# Exploring a minibinder against YceI

The target is the polyisoprenoid-binding protein YceI from Geodermatophilaceae.

Target sequence: MTAPARAGSLAGTWTVSDSRTRVTFAVRNLGRPAHGSVTCSWGEVEIDGSGAPRRVTAELDLGSLDTGIARRDADLRKPSLLDSDRQPVMTWTADRFTWGDGRWTAEGVLRVRGTRAPLTVTGPVEVLRDGWIRVRGAGTLDRRTVGIRAPRFLIGRTVSIDIDAWLRRPCPA

Starting minibinder: DDAEIEALLKKQRAKWLARKAAGLDIDGDDDEMDETEEALQRLFIKRAAALRAQGQPDDFIYKFIKFYAKELEALQQ

Co-folded model of the target and the binder:
């Protein structure tokens, strides 16, 4: 557990490191978890003068989707699923945050396939001495809320989402 | 075993066609699977486990499942 951050020292716009940041997910597939990952290609966190986050925006590159089975990855691109050839970016934005029990909860909206769905992510934040903030988070999503249909006896409805994000302020000019 | 899967898939397909004709979402609003869906899940789990025990790669097992499921998935279009 890191010491509480000083309010003014954290203010500003922090950007997501795509090379250090991991976004992973899991869904039940015939009694077993099917795991996957997707790249966060861009993201920003605005932190105000009190040291609180005020807005998060993240873009996720659906072309990077990797479930470990190439045939499955290709199927997921279909218009009836992710429609990612026509809509290769999904976004998550959040502007409502609460702090408690050593964790931030971010209530946001996921946009994918032209559909909007609520997605709340909760997890700890660690302010590191070398100018990094590390944010871990978890959330769940019912795939139906973004219009993704599949036989429920094959693919579970709950998608578990895990985030390990590394944030950095750009160097001052 | 495959014959049982095929019989249950025909039953499931008939149920989905009826739901679609009624304007209902075939990946419905309820949280509970019915008896046909539970039986299909159990049989697919068993078949996938058997293929895995035979040393079949995940790609082949995925292809096998998709072969049987494709008629149902087409109804979700």
């Amino acid at each position: 557990m890191t010491a509480p951050a000083r309010a003014g020292s954290l203010a500003g716009t922090w950007t997501v490191s795509d090379s250090r940041t991991r976004v992973t997910f899991a869904v039940r597939n015939l009694g077993r978890p099917a795991h996957g990952s997707v790249t966060c290609s861009w993201g920003e966190v605005e932190i105000d003068g009190s040291g609180a986050p005020r807005r998060v925006t993240a873009e996720l590159d659906l072309g990077s989707l990797d479930t470990g089975i190439a045939r499955r990855d290709a199927d997921l691109r279909k218009p009836s699923l992710l429609d990612s050839d026509r809509q290769p970016v999904m976004t998550w934005t959040a502007d409502r945050f609460t702090w408690g029990d050593g964790r931030w909860t971010a209530e946001g909206v996921l946009r994918v396939r032209g559909t909007r769905a609520p997605l709340t992510v909760t997890g700890p934040v660690e302010v590191l001495r070398d100018g990094w903030i590390r944010v871990r988070g978890a959330g769940t999503l019912d795939r139906r809320t973004v219009g993704i249909r599949a036989p429920r006896f094959l693919i579970g409805r709950t998608v578990s989402i895990d985030i390990d994000a590394w944030l950095r302020r750009p160097c001052p000019a | 075993d495959d014959a049982e899967i095929e019989a249950l898939l025909k039953k499931q397909r008939a149920k989905w066609l009826a739901r679609k004709a009624a304007g209902l979402d075939i990946d419905g609003d309820d949280d509970e699977m019915d008896e046909t869906e539970e039986a299909l899940q159990r049989l697919f789990i068993k078949r996938a486990a058997a293929l895995r025990a035979q040393g079949q790669p995940d790609d082949f097992i995925y292809k096998f499942i998709k072969f049987y499921a494709k008629e149902l998935e087409a109804l979700q279009q």

All structures here are predictions, and the binding outcomes are computed from them rather than measured.

## 1. Ile65 to Val

Q: What happens when Ile65, in the binder's third helix, is shortened to Val?

A: Predicted binding is unchanged. Ile rests against the target's Leu30 and Leu154, while Val reaches only Leu154. Binder Ile45 gains contact with target Gly31, one of several shifts that may compensate. The starting design remains the current lead.

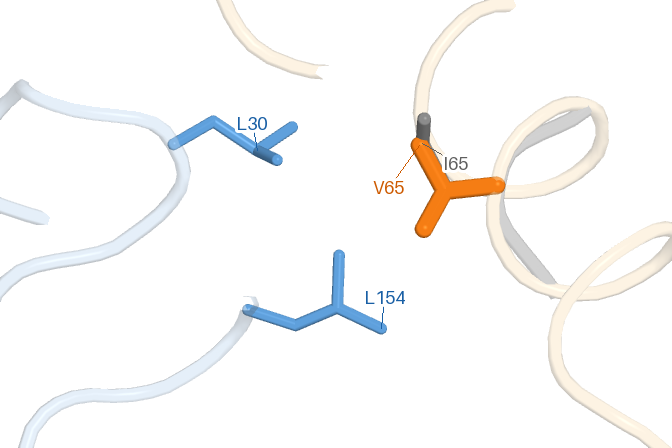
Ile65 to Val near target Leu30 and Leu154, with the old side chain gray, the new one orange and target residues blue. Throughout, dashed lines are the polar contacts of just the one model drawn; the text goes by what most predictions agree on, which may be fewer bonds.

## 2. Glu32 to Trp

Q: How does the design fare when Glu32, in the loop between the binder's first two helices, becomes Trp?

A: Predicted binding stays about the same. Both residues hydrogen-bond to target Arg152 through their backbone, which probably explains why such different side chains are tolerated. The mutation is not kept.

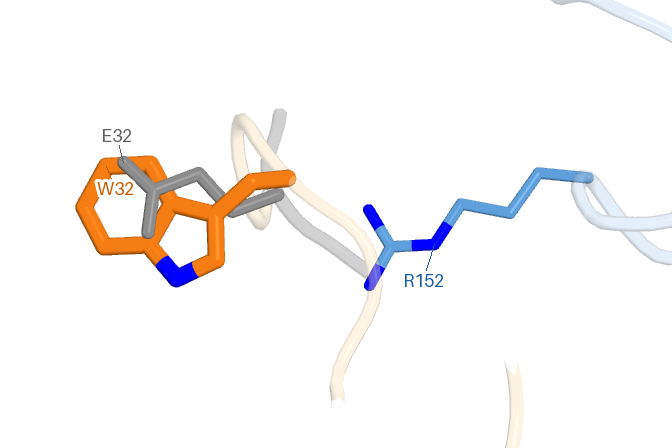
Glu32 to Trp beside target Arg152.

## 3. Phe44 to Leu

Q: What follows from changing Phe44 to Leu in the binder's second helix?

A: The models predict similar binding. Phe nestles against the target's Leu30, Phe153 and Leu154. Leu loses Leu154 but holds the others, apparently enough cover for this hydrophobic patch. Phe44 stays.

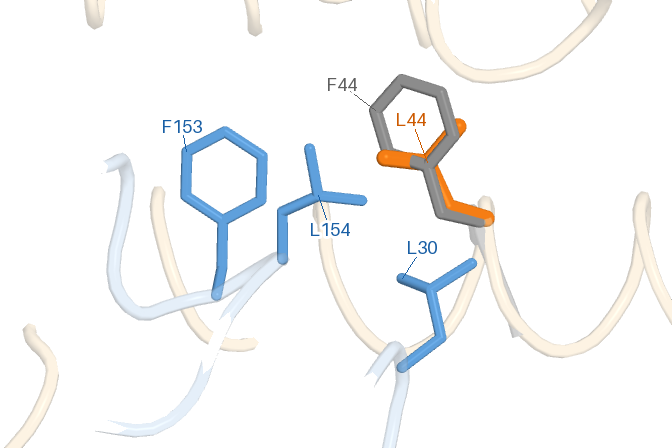
Phe44 to Leu among target Leu30, Phe153 and Leu154.

## 4. Gln76 to Ile

Q: Near the binder's C-terminus, what does Gln76 to Ile do?

A: Predicted binding is stronger. Both side chains lie against target Arg149 and Ala150, and Gln makes no hydrogen bond there. A nonpolar residue plausibly suits alanine and the carbon stem of arginine better than an amide does. This design becomes the current lead.

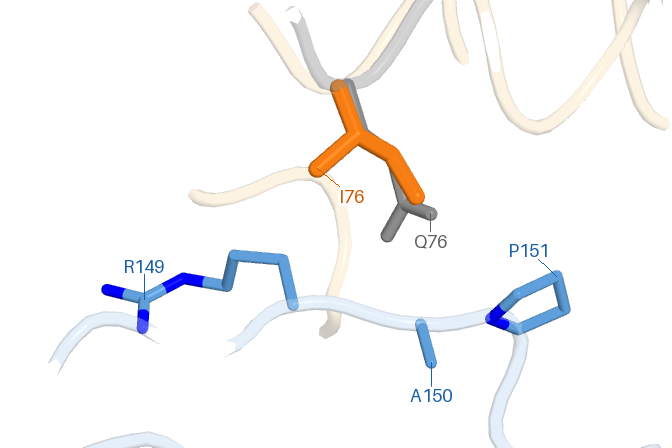
Gln76 to Ile near target Arg149, Ala150 and Pro151.

## 5. Trp16 to Leu

Q: In the binder's first helix, what is the effect of Trp16 to Leu?

A: Predicted binding holds steady. Trp leans on target Pro151, whereas Leu has no lasting contact with the target. Binder Ile76 now reaches Pro151, and binder Gln77 meets target Leu81 and the Arg149 backbone, perhaps offsetting the loss. Trp16 is retained.

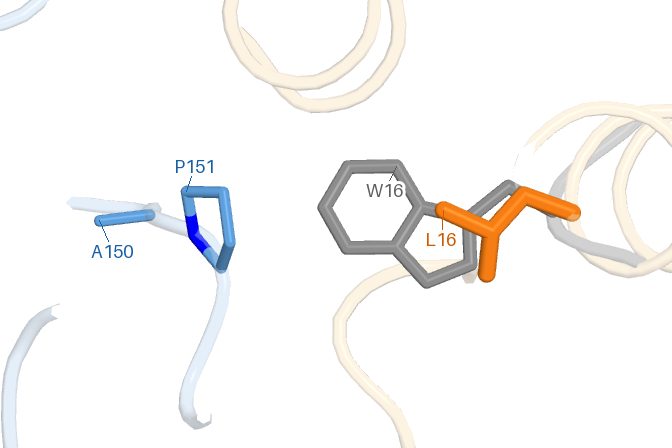
Trp16 to Leu near target Ala150 and Pro151.

## 6. Tyr62 to Gln

Q: What happens when Tyr62, in the binder's third helix, becomes Gln?

A: The mutation is predicted to impair binding. Tyr spreads across the target's Ile69, Arg71, Arg72 and Asp75, and hydrogen-bonds to Asp75. Gln touches only Ile69. Although polar, it seems unable to replace a broad ring with a well-placed hydroxyl. The current lead keeps Tyr62.

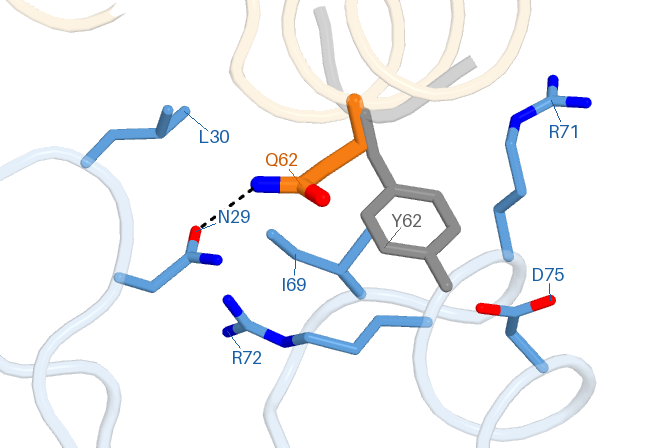
Tyr62 to Gln near target Ile69, Arg71, Arg72 and Asp75.

## 7. Asp27 to Glu

Q: How does lengthening Asp27 to Glu in the binder's loop affect the design?

A: Predicted binding is improved. Like Asp, Glu forms salt bridges with target Arg143 and Arg157, lies along Arg144 and Arg149, and hydrogen-bonds to the Ala150 backbone. It also rests against Arg157 and bonds to it through its own backbone. The extra carbon may seat the loop better among these arginines.

Elsewhere, binder Leu9 and Gln12 now touch target Phe153, while binder Ile76 leaves target Ala150. This design, carrying Glu27 and Ile76, is now the current lead.

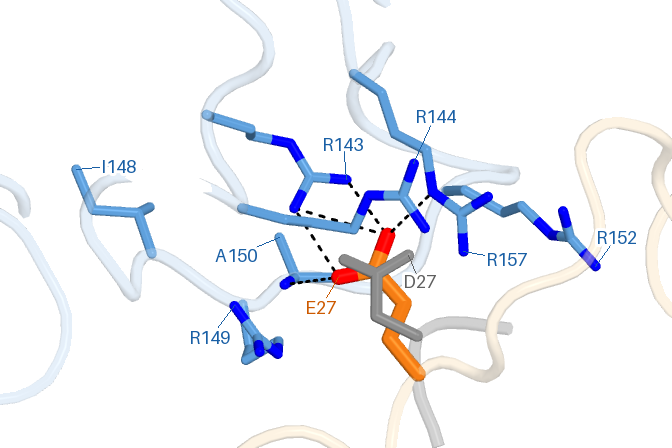
Asp27 to Glu among target Arg143, Arg144, Arg149, Ala150 and Arg157.

## 8. Asp59 to Ala

Q: What comes of trimming Asp59 to Ala in the binder's third helix?

A: No clear change in binding is predicted. The salt bridge to target Arg71 disappears, and Ala only grazes target Ile69. Binder Lys63 also stops leaning on Arg71, so easing that like-charge contact may balance the loss. The current lead stands.

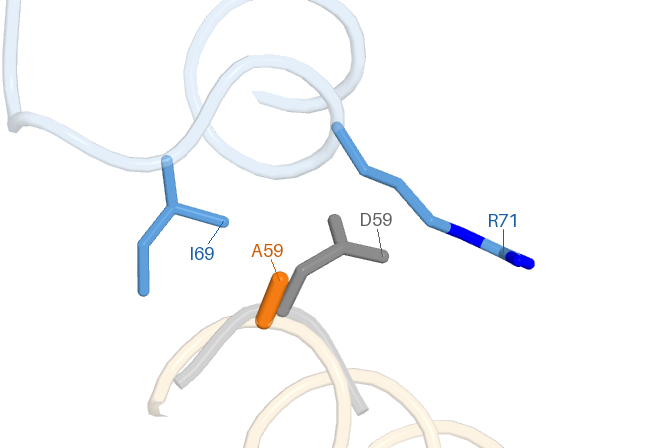
Asp59 to Ala near target Ile69 and Arg71.

## 9. Phe44 to Leu

Q: With Glu27 and Ile76 in place, what does Phe44 to Leu do in the binder's second helix?

A: Predicted binding is again unchanged. Leu keeps target Leu30 and Phe153 but misses Leu154, which binder Ile65 also releases. An aromatic ring appears optional at position 44 in both backgrounds. The mutation is set aside.

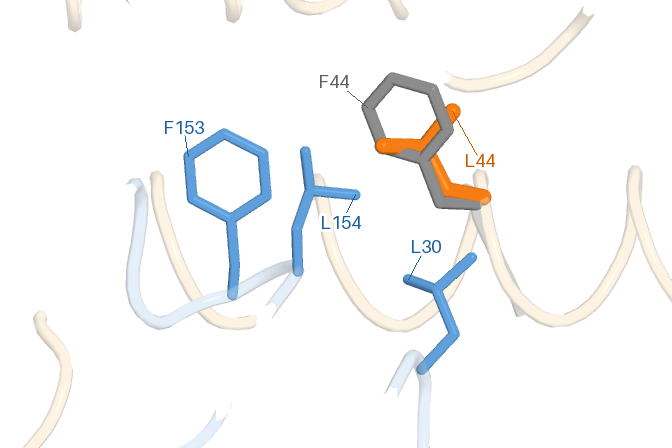
Phe44 to Leu beside target Leu30, Phe153 and Leu154.

## 10. Glu27 to Arg

Q: What happens when the charge in the binder's loop is reversed by Glu27 to Arg?

A: Predicted binding is about the same. Arg makes no stable target contact, giving up Glu's salt bridges to target Arg143 and Arg157. However, binder Asp29 now pairs with Arg143, and the backbone of binder Gly28 bonds to that of target Arg152. The loop may compensate by rearranging. Glu27 stays.

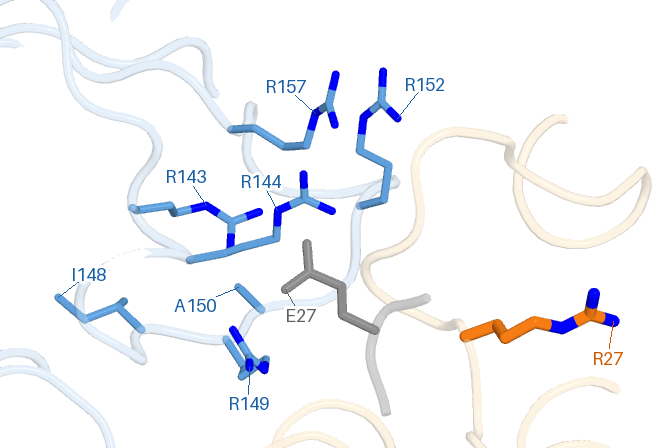
Glu27 to Arg near target Arg143, Arg144, Arg149 and Arg157.

## 11. Asp30 to Asn

Q: Further along the binder's loop, what is the effect of Asp30 to Asn?

A: Predicted binding barely moves. The backbone hydrogen bonds to target Arg152 and Arg157 survive, and Asn adds a side-chain bond to Arg152. Asp30 has no salt bridge in the current lead, so its charge may contribute little. The mutation is not adopted.

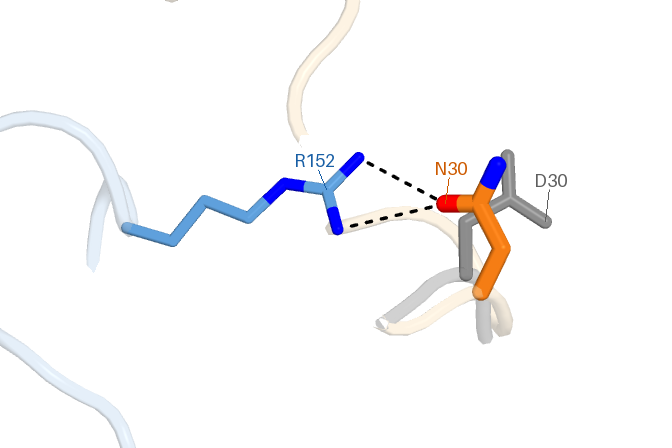
Asp30 to Asn beside target Arg152.

## 12. Phe44 to Asn

Q: How does the design respond to Phe44 to Asn in the binder's second helix?

A: Predicted binding is weaker. Asn touches target Leu154 but loses Leu30 and Phe153, the residues that both Phe and Leu cover. A small polar amide is probably a poor match for this oily surface. The current lead keeps Phe44.

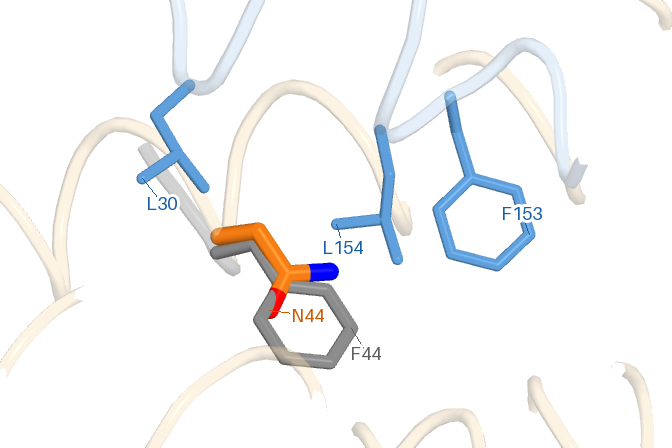
Phe44 to Asn among target Leu30, Phe153 and Leu154.

## 13. Leu72 to Met

Q: Late in the binder's third helix, what does Leu72 to Met do?

A: Predicted binding remains comparable. Leu contacts target Pro151 and Phe153, and Met only Pro151. Other binder residues still surround Phe153, which may make the loss affordable. Leu72 is retained.

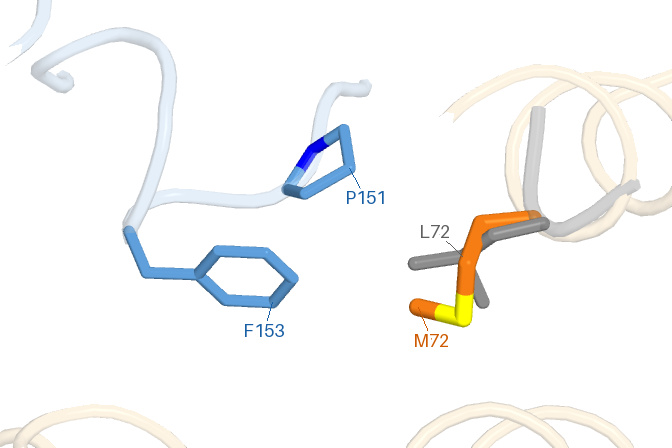
Leu72 to Met near target Pro151 and Phe153.

## 14. Glu73 to Met

Q: One position along the same binder helix, what follows from Glu73 to Met?

A: The design is predicted to bind about as well as the current lead. Either side chain lies against target Pro151, a contact that needs no charge. Salt bridges appear from binder Asp30 to target Arg152 and from binder Lys66 to target Asp75, without evident net benefit. Glu73 stays.

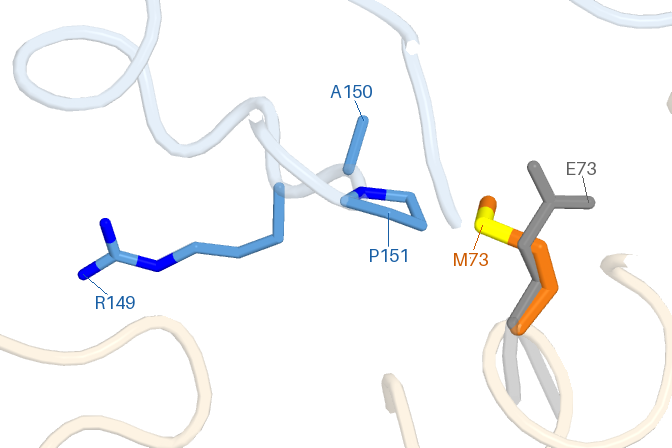
Glu73 to Met near target Arg149, Ala150 and Pro151.

## 15. Glu27 to Val

Q: What happens when Glu27 in the binder's loop becomes Val?

A: Predicted binding is reduced. Val merely brushes target Arg149 and Ala150, forfeiting Glu's salt bridges and hydrogen bonds. Binder Asp30 and Asp31 pair with target Arg152 and Arg157, respectively, without rescuing the design.

Lost charge cannot be the whole explanation, since Arg is tolerated here. Target Arg143 gains a substitute partner in the Arg design but not in this one, which may matter, though the contacts do not settle it. Glu27 is kept.

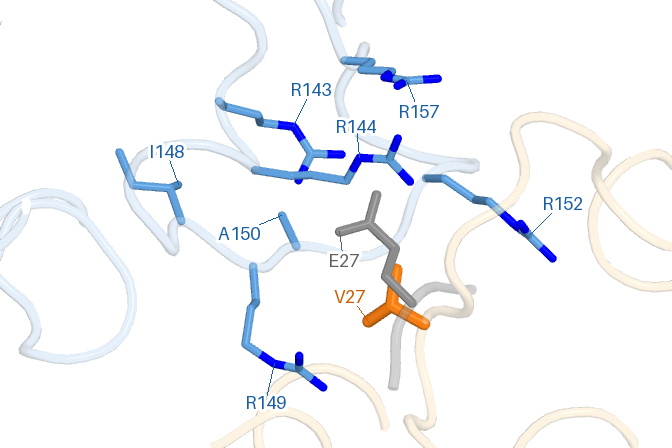
Glu27 to Val near target Arg143, Arg149, Ala150 and Arg157.

## 16. Glu73 to Asp

Q: What is the effect of shortening Glu73 to Asp in the binder's third helix?

A: Predicted binding is essentially unchanged. Asp hardly reaches target Pro151, which Glu rests against. Taken with the Met result, this suggests that position 73 contributes little. The current lead stands.

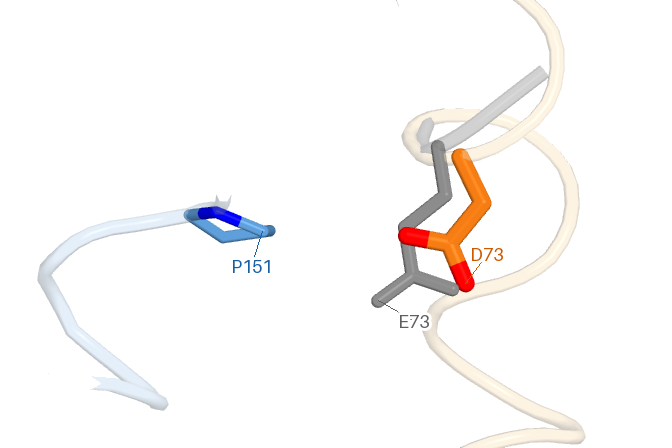
Glu73 to Asp beside target Pro151.

## 17. Tyr62 to Ala

Q: How does the design fare with Tyr62 to Ala in the binder's third helix?

A: Weaker binding is predicted. Ala just skims target Arg71, losing Ile69, Arg72 and the hydrogen bond to Asp75. As with Gln, ring and hydroxyl go together, so their contributions cannot be separated. Tyr62 stays.

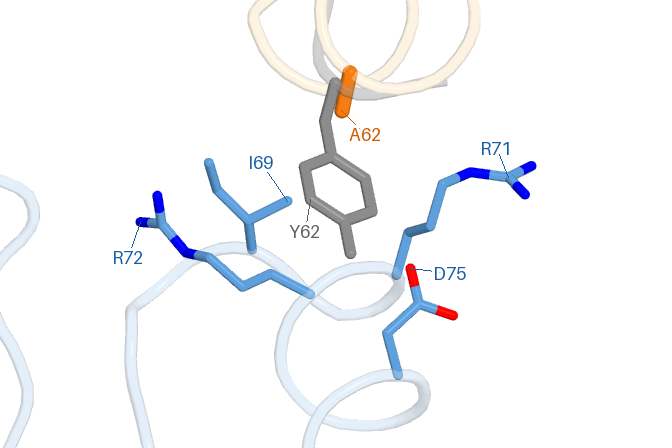
Tyr62 to Ala near target Ile69, Arg71, Arg72 and Asp75.

## 18. Glu37 to Asn

Q: In the binder's second helix, what does Glu37 to Asn do?

A: This mutation is predicted to impair binding. Glu lies against target Arg152 and Phe153 and forms a salt bridge with Arg152. Shorter, neutral Asn keeps only Phe153, and binder Met33 slips off that ring. Both charge and reach probably matter. The mutation is dropped.

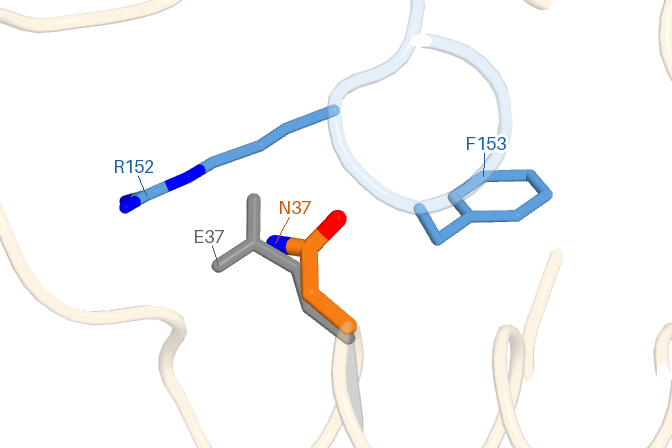
Glu37 to Asn near target Arg152 and Phe153.

## What this target wants from a binder

The best design overall carries Gln76 to Ile and Asp27 to Glu. Its modelled interface is confident, and its predicted binding is stronger than the starting design's.

Final sequence: DDAEIEALLKKQRAKWLARKAAGLDIEGDDDEMDETEEALQRLFIKRAAALRAQGQPDDFIYKFIKFYAKELEALIQ

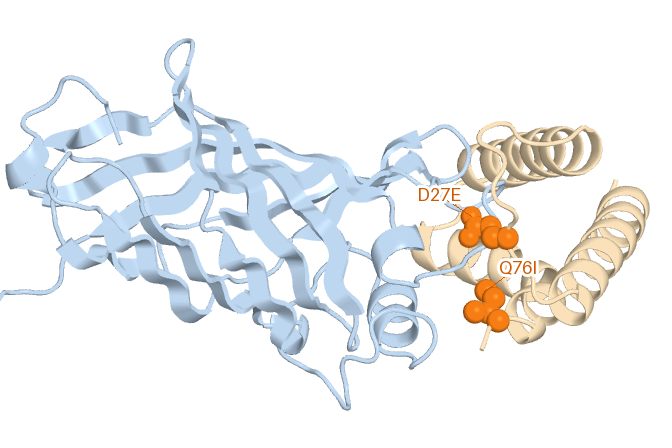
The final complex, with the target pale blue, the binder pale orange and side chains that differ from the start shown as orange spheres.

The predictions favor acidic side chains with enough reach to meet the target's arginines: binder Glu27 at target Arg143 and Arg157, and binder Glu37 at target Arg152. The binder's loop also engages these arginines through its backbone, with some freedom of side chain at positions 30 and 32.

They also favor a sizeable hydrophobic residue, Phe or Leu, at binder position 44 against target Leu30 and Phe153, and nonpolar Ile at binder position 76 along target Arg149. Binder Tyr62 is preferred for spanning the target's surface from Ile69 to Asp75. Binder positions 16, 59, 65, 72 and 73 tolerate the mutations tried.

The models argue against Gln or Ala at binder position 62, Asn at 37 or 44, and Val at 27. They also caution against judging by salt bridges alone, since some come and go with little effect on predicted binding.